Target, the bacterial putative metal-dependent hydrolase YfiT: MTSVNLSYPIGEYKPRESISKEQKDKWIQVLEEVPAKLKQAVEVMTDSQLDTPYRDGGWTVRQVVHHLADSHMNSYIRFKLSLTEETPAIRPYDEKAWSELKDSKTADPSGSLALLQELHGRWTALLRTLTDQQFKRGFYHPDTKEIITLENALGLYVWHSHHHIAHITELSRRMGWS

Starting minibinder, 74 residues: ELSFYAFYARLFRAYDDAAAGGGSDEDLEELEIEWDVVVEMGLSDDEAEQVLREVFPEFSDADFEEAARRRAAR

In silico complex, binder last:
């Protein structure tokens, strides 16, 4: 998927009518642990390792770390909009273009790691206050032309976090860095 | 539960623009990664394989057997 495909193709998705409280609680816990897992995966990397693409043609590890911060800042805002407005249309962003900016390509990951730690702390604290009714609220994504509920968005960002961290840890394993 | 996780696996495929499978090491690594991710989302190994076979029909039975073998060796 290129940046033009940054809006997820949600075509034939048929969301579950309900996600259990137990499943949501597990996902919230996973989401809270993401920043520490990401930090553990990258904190010992040299600049050379950070600037290695996770696959041919892919982003570098550095870009992936900054992308997670950018993506999850956007997501946190979308959650708050959905809790305070009726099915707001969110603004998509061009994640490929953002990842090509100078900070994403060259900045030390420590800033984004610290940001993610505090962001996920606030995010999960908020999520733990939500009722089942609040989790059924959602936002409209103009590119996919679909509404996603907050409970499904929670699952999406758990997946997104695991996905990117797995790419980093598999690169490290393949290259023999750990 | 399975259709929900199949949906997210399809999002991964569209998001990463991964080449459709055919037995290369990079293709199999991608399959292994998504298998691990779907298990972390809450599916058993067998459920994850079932979802991934639906999402990535281009991978052969041999590809799935090899990916399973590699995951077990980790």
């Amino acid at each position: 998927m290129t940046s033009v495909n940054l809006s997820y193709p949600i075509g034939e998705y048929k969301p579950r009518e309900s996600i259990s409280k137990e499943q949501k609680d597990k996902w919230i816990q996973v989401l809270e642990e993401v920043p520490a897992k990401l930090k553990q995966a990258v904190e010992v990397m040299t600049d050379s390792q950070l600037d290695t693409p996770y696959r041919d043609g892919g982003w570098t590890v550095r870009q992936v770390v900054h992308h997670l911060a950018d993506s999850h800042m956007n997501s946190y805002i979308r959650f708050k909009l959905s809790l305070t407005e009726e099915t707001p249309a969110i603004r998509p962003y061009d994640e490929k273009a953002w990842s090509e900016l100078k900070d994403s390509k060259t900045a030390d990951p420590s800033g984004s790691l610290a940001l993610l730690q505090e962001l996920h702390g606030r995010w999960t604290a908020l999520l733990r206050t939500l009722t089942d009714q609040q989790f059924k609220r959602g936002f409209y994504h103009p590119d996919t032309k679909e509404i996603i509920t907050l409970e499904n968005a929670l699952g999406l960002y758990v997946w997104h976090s695991h996905h990117h961290i797995a790419h980093i840890t598999e690169l490290s394993r393949r290259m023999g860095w750990s | 539960e399975l259709s929900f996780y199949a949906f997210y696996a399809r999002l991964f495929r569209a998001y990463d623009d991964a080449a459709a499978g055919g037995g290369s090491d990079e293709d199999l690594e991608e399959l292994e990664i998504e298998w691990d991710v779907v298990v972390e989302m809450g599916l058993s190994d067998d459920e994850a394989e079932q979802v991934l076979r639906e999402v990535f029909p281009e991978f052969s039975d041999a590809d799935f057997e090899e990916a399973a073998r590699r995951r077990a060796a980790r």

The site is largely helical. Target Trp27, Gly155, Val158 and Trp159 form a hydrophobic patch, which leads past His162, His163 and His167 to a charged edge at Glu170, Arg173 and Arg174. The binder lays its first two helices across this surface.

All structures and binding effects here are computed predictions, not measurements. Each variant is built on and compared with the baseline, the best design so far, and changes are always in the binder.

## Variant 1: positions 8, 29 and 41

Predicted binding, given glutamate in place of Tyr8, aspartate in place of Glu29 and arginine in place of Met41, drops sharply. In the baseline, Tyr8 and Met41 cover the target's hydrophobic patch, and Glu29 pairs with target Arg174. The variant has no reliable pose, so burying charges in the patch is only a plausible cause.

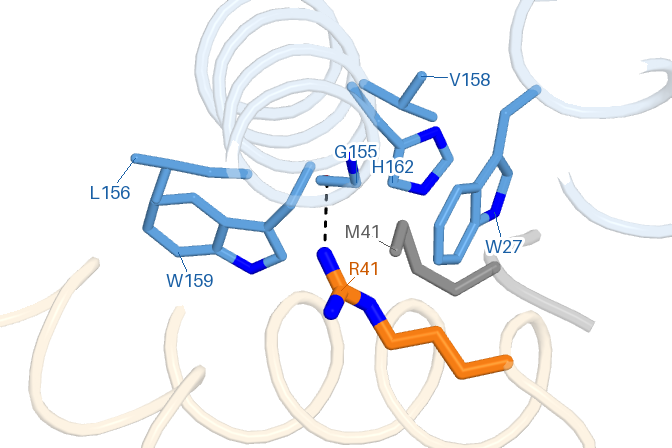
Arginine in place of Met41 near target Trp27, Val158 and Trp159, with the old side chain gray, the new one orange and target residues blue. Dashes in these pictures mark polar contacts in a single prediction; the text follows the consensus of the predictions, so the two can differ.

## Variant 2: position 7

Isoleucine in place of Phe7 appears to have no real effect on predicted binding. The side chain trades target Tyr13 for target Tyr8, suggesting that a branched hydrophobic residue can stand in for the ring. The baseline keeps phenylalanine.

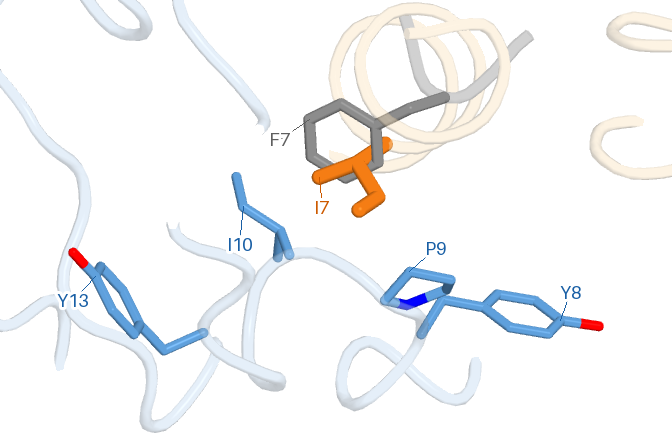
Isoleucine in place of Phe7, near target Tyr8 and Tyr13.

## Variant 3: position 30

With aspartate in place of Glu30, the binder is expected to bind much as before. The shorter acid exchanges a hydrogen bond to target His167 for a salt bridge with target Arg55, perhaps an even trade. The change is not kept.

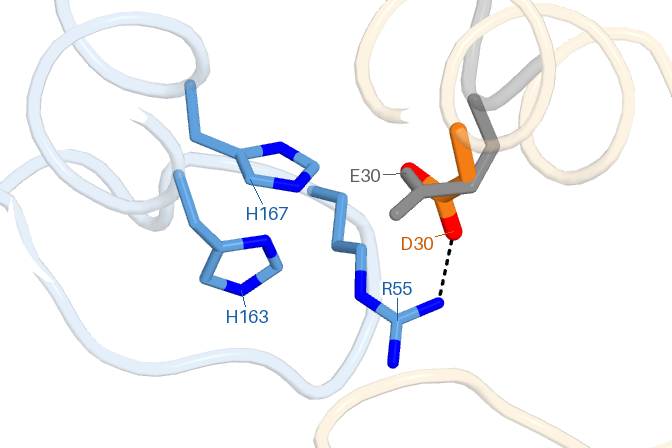
Aspartate in place of Glu30, near target Arg55, His163 and His167.

## Variant 4: positions 16, 30 and 40

Modelled binding, given valine in place of Asp16, histidine in place of Glu30 and tyrosine in place of Glu40, drops. The original acids meet target His163, His167 and His162 respectively, the first two through hydrogen bonds. Losing these partners may matter, but the variant's placement is too uncertain to tell.

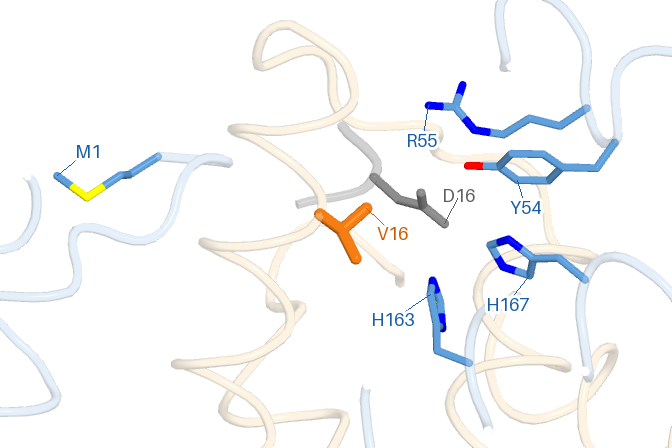
Valine in place of Asp16, near target Arg55, His163 and His167.

## Variant 5: position 40

Aspartate in place of Glu40 appears to leave computed binding about level. Either acid rests against target His162, so length seems to matter little here. The starting design remains the baseline.

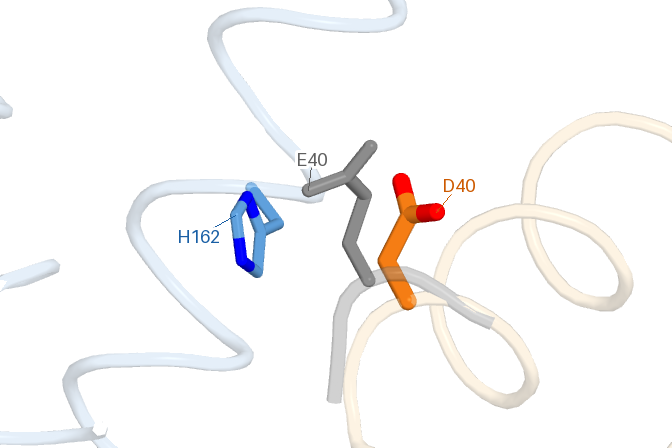
Aspartate in place of Glu40, beside target His162.

## Variant 6: position 29

With isoleucine in place of Glu29, the binder is predicted to bind more avidly. Glutamate forms a salt bridge with target Arg174 but also lies near the like-charged target Glu170. Isoleucine still touches Arg174, and relief from repulsion probably outweighs the lost bridge, though the pose also moves. Ile29 joins the baseline.

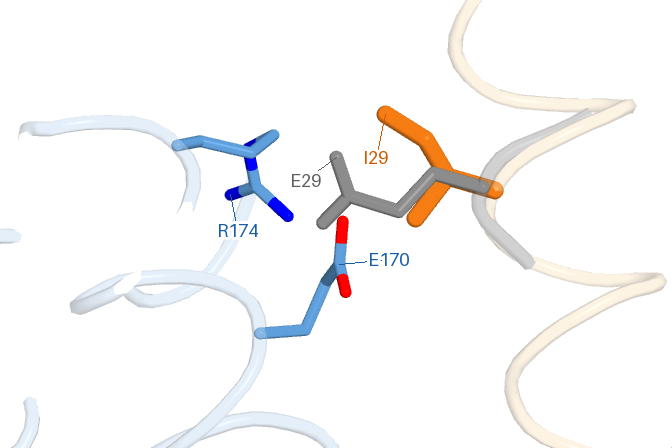
Isoleucine in place of Glu29, beside target Glu170 and Arg174.

## Variant 7: positions 4, 5 and 34

Predicted binding, given valine in place of Phe4, phenylalanine in place of Tyr5 and arginine in place of Glu34, rises. As the binder resettles, position 4 moves from target Pro15 and Arg16 to Glu17. Position 5 leaves target Arg16 and Trp159 for Gln23 and Trp27, where a nonpolar ring may suit the indole. Arg34 gives up glutamate's hydrogen bonds to target Trp159 and His163 without finding a stable partner. No single change can be credited from this comparison, and all three carry forward.

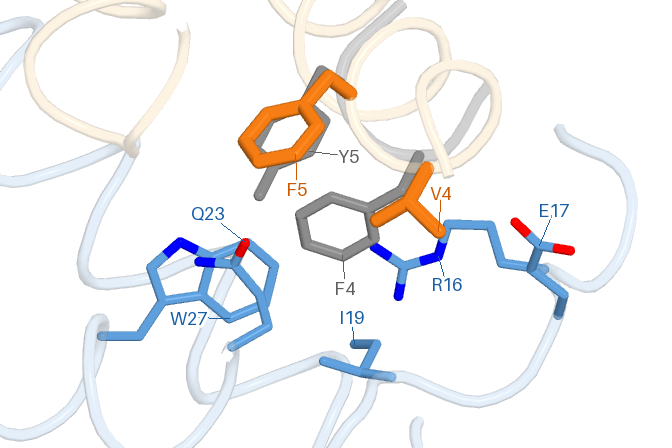
Valine in place of Phe4 and phenylalanine in place of Tyr5 near target Glu17, Gln23 and Trp27, with the old binder laid onto the new pose.

## Variant 8: positions 1, 10 and 37

Lysine in place of Glu1, methionine in place of Arg10 and tyrosine in place of Val37 together appear to impair predicted binding severely. In the baseline, Glu1 and Arg10 meet target Glu17 and Tyr13, while Val37 nestles against target Trp159 and His162. Tyrosine may be too bulky there, though no dependable pose emerges to show it.

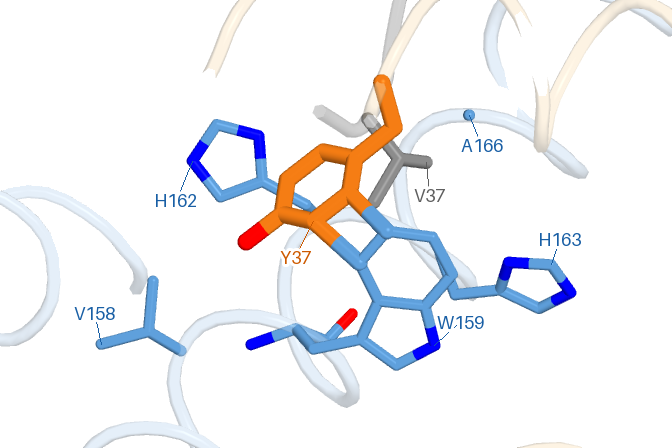
Tyrosine in place of Val37, near target Trp159, His162 and His163.

## Variant 9: position 34

With glutamate back in place of Arg34, the binder is expected to bind less avidly. This isolates one change from variant 7 and supports keeping arginine. Neither residue holds a lasting target contact in this comparison, so direct contacts do not explain the result. The effect may be indirect, since the binder shifts and its Tyr8 leaves target Trp27.

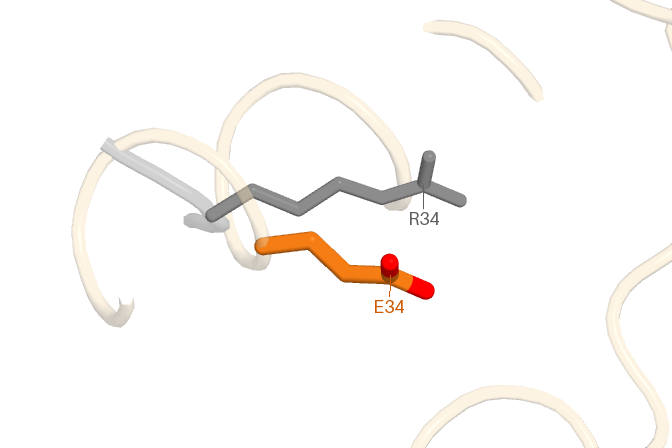
Glutamate in place of Arg34, with no target residue close enough to draw.

## Variant 10: positions 11, 15 and 41

Computed binding, given tryptophan in place of both Leu11 and Tyr15 and asparagine in place of Met41, drops steeply. Position 11 loses target Pro9 and Trp159, and position 15 loses hydrogen bonds to the target backbone at Asn5 and Ser7. Both indoles lie against target Leu156, while Asn41 leaves the hydrophobic patch to hydrogen-bond with target His162. Added bulk and an uncovered patch could both contribute.

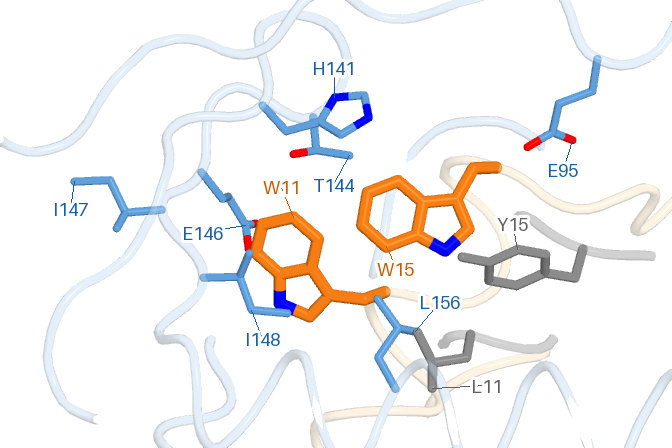
Tryptophan in place of Leu11 and Tyr15 near target His141, Ile148 and Leu156, with the old binder laid onto the new pose.

## Variant 11: positions 7, 15 and 24

Isoleucine in place of Phe7, tryptophan in place of Tyr15 and proline in place of Ser24 appear to impair modelled binding greatly. Ile7 keeps target Tyr13, and loop position 24 has no regular partner either way. Trp15 again loses tyrosine's hydrogen bonds, settling against target Leu156, Tyr157 and His160. It is a likely culprit, although proline could also distort the loop.

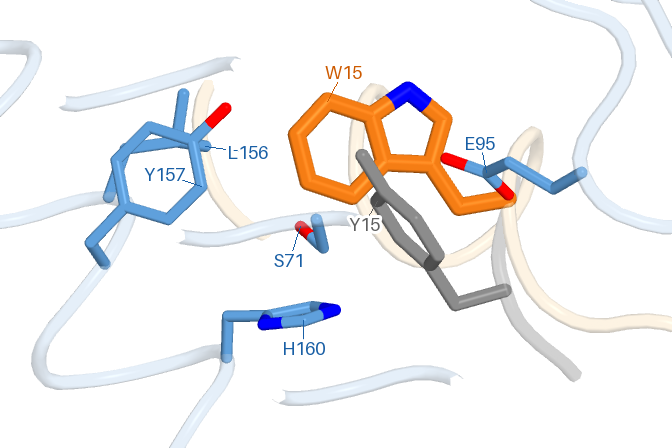
Tryptophan in place of Tyr15 near target Leu156, Tyr157 and His160, with the old binder laid onto the new pose.

## Variant 12: positions 8, 12 and 41

With phenylalanine in place of Tyr8, leucine in place of Phe12 and glutamate in place of Met41, the binder is predicted to bind far less avidly. Phe8 stays on the patch but lacks the hydroxyl that bonds to the backbone of target Asn152. Leu12 retains target Trp159 and His163. Glu41 hydrogen-bonds to target Trp27 and Trp159 but loses Gly155 and Val158, and those bonds may not repay the cost of stripping water from a charge.

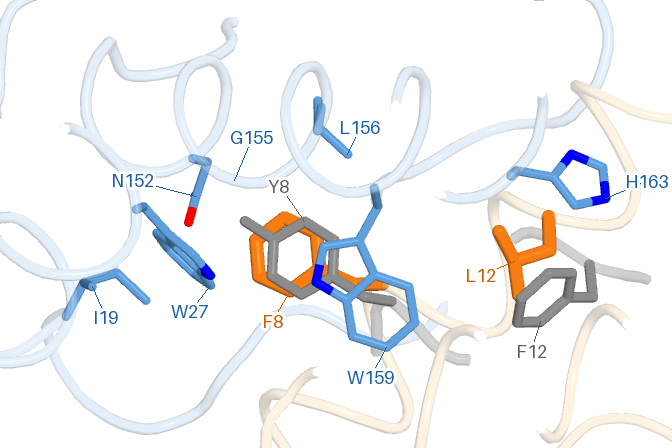
Phenylalanine in place of Tyr8 and leucine in place of Phe12, near target Asn152, Trp159 and His163.

## Variant 13: positions 4, 9 and 19

Predicted binding, given arginine in place of Val4, isoleucine in place of Ala9 and proline in place of Ala19, rises. Where valine simply touches target Glu17, arginine hydrogen-bonds to its backbone and to target Asn152, and lies along target Ile19. Ile9 reaches target Trp159, which alanine does not, while loop position 19 still has no consistent contact. The longer reach at 4 and 9 plausibly helps, but neither is tested alone. All three changes enter the baseline.

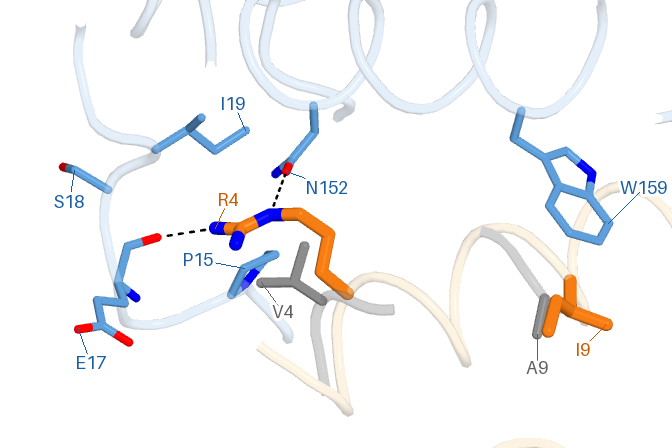
Arginine in place of Val4 and isoleucine in place of Ala9 near target Glu17, Asn152 and Trp159, with the old binder laid onto the new pose.

## Variant 14: positions 4, 8 and 15

Tryptophan in place of Arg4, aspartate in place of Tyr8 and tryptophan in place of Tyr15 appear to impair computed binding. Trp4 keeps none of arginine's contacts, and Asp8 only grazes target Asn152, leaving the patch. Trp15 rests on target His160, giving up Glu95 and a hydrogen bond to His141. Any of these losses could be responsible.

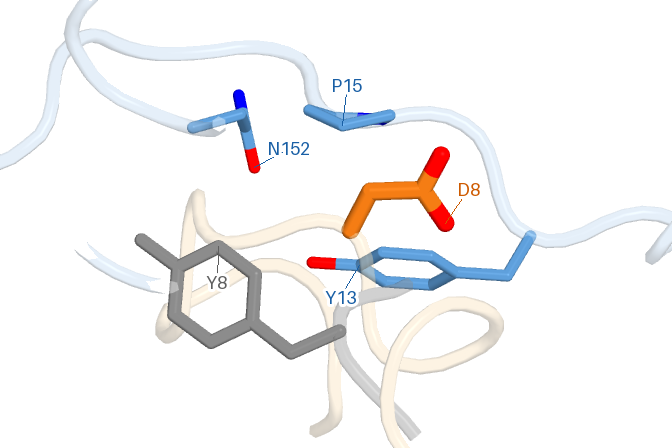
Aspartate in place of Tyr8 near target Tyr13, Pro15 and Asn152, with the old binder laid onto the new pose.

## Variant 15: positions 8, 9 and 27

With arginine in place of Tyr8, valine in place of Ile9 and glutamine in place of Asp27, the binder is expected to bind much less avidly. Arg8 leaves the patch and takes over target Ile19 and Asn152 from binder Arg4. Val9 falls short of target Trp159, and neutral Gln27 loses the salt bridge to target Arg55. Hydrophobic cover and charge pairing both seem to suffer.

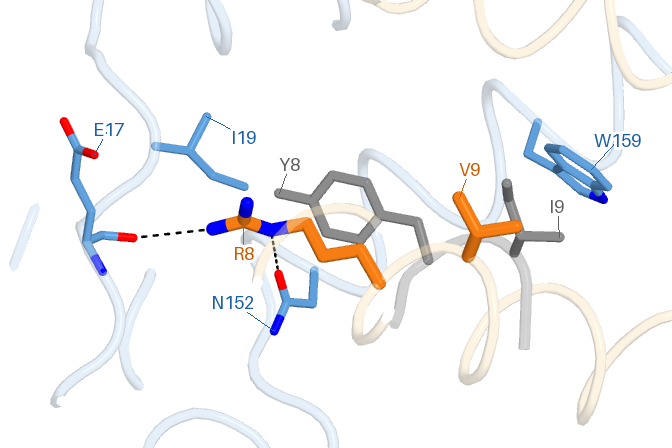
Arginine in place of Tyr8 and valine in place of Ile9 near target Ile19, Asn152 and Trp159, with the old binder laid onto the new pose.

## What the target wants

The best design is variant 13: ELSRFAFYIRLFRAYDDAPAGGGSDEDLIELEIRWDVVVEMGLSDDEAEQVLREVFPEFSDADFEEAARRRAAR

It differs from the start by Arg4, Phe5, Ile9, Pro19, Ile29 and Arg34, and is predicted to bind far better, with a confidently modelled interface.

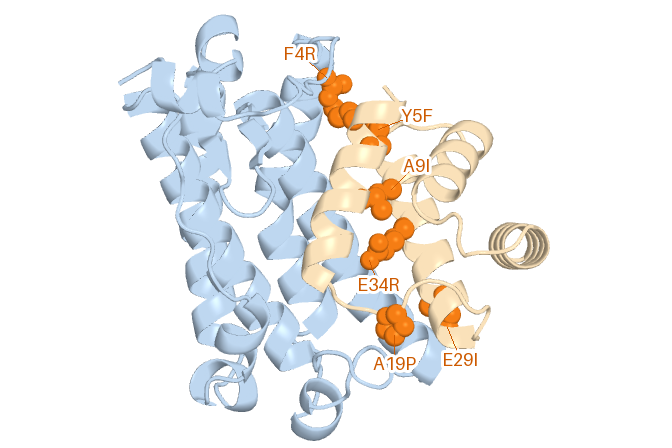
The final complex, with the target pale blue, the binder pale orange and side chains that differ from the start as orange spheres.

The predictions favor hydrophobic cover over target Trp27, Gly155, Leu156, Val158 and Trp159, supplied by binder Phe5, Tyr8, Ile9, Leu11, Phe12, Val37 and Met41. Tyrosine at 8 offers both a ring and a hydrogen bond, and methionine at 41 a flexible nonpolar chain. Every variant replacing either fares worse, though always alongside other changes.

Around this core, they favor hydrogen-bonding side chains: binder Arg4 toward target Glu17 and Asn152, Tyr15 toward target His141, and Arg34, which reaches target His163 in the final model. Binder Glu26 and Asp27 pair with target Arg55, while nonpolar Ile29 and Ile33 sit beside target Glu170. On the starting design, either acid serves at 30 and 40, and isoleucine serves at 7.

The predictions argue against glutamate at binder positions 29 and 34. More tentatively, since these changes come in groups, they disfavor charges at 8 or 41, asparagine at 41, and larger rings at 11, 15 or 37.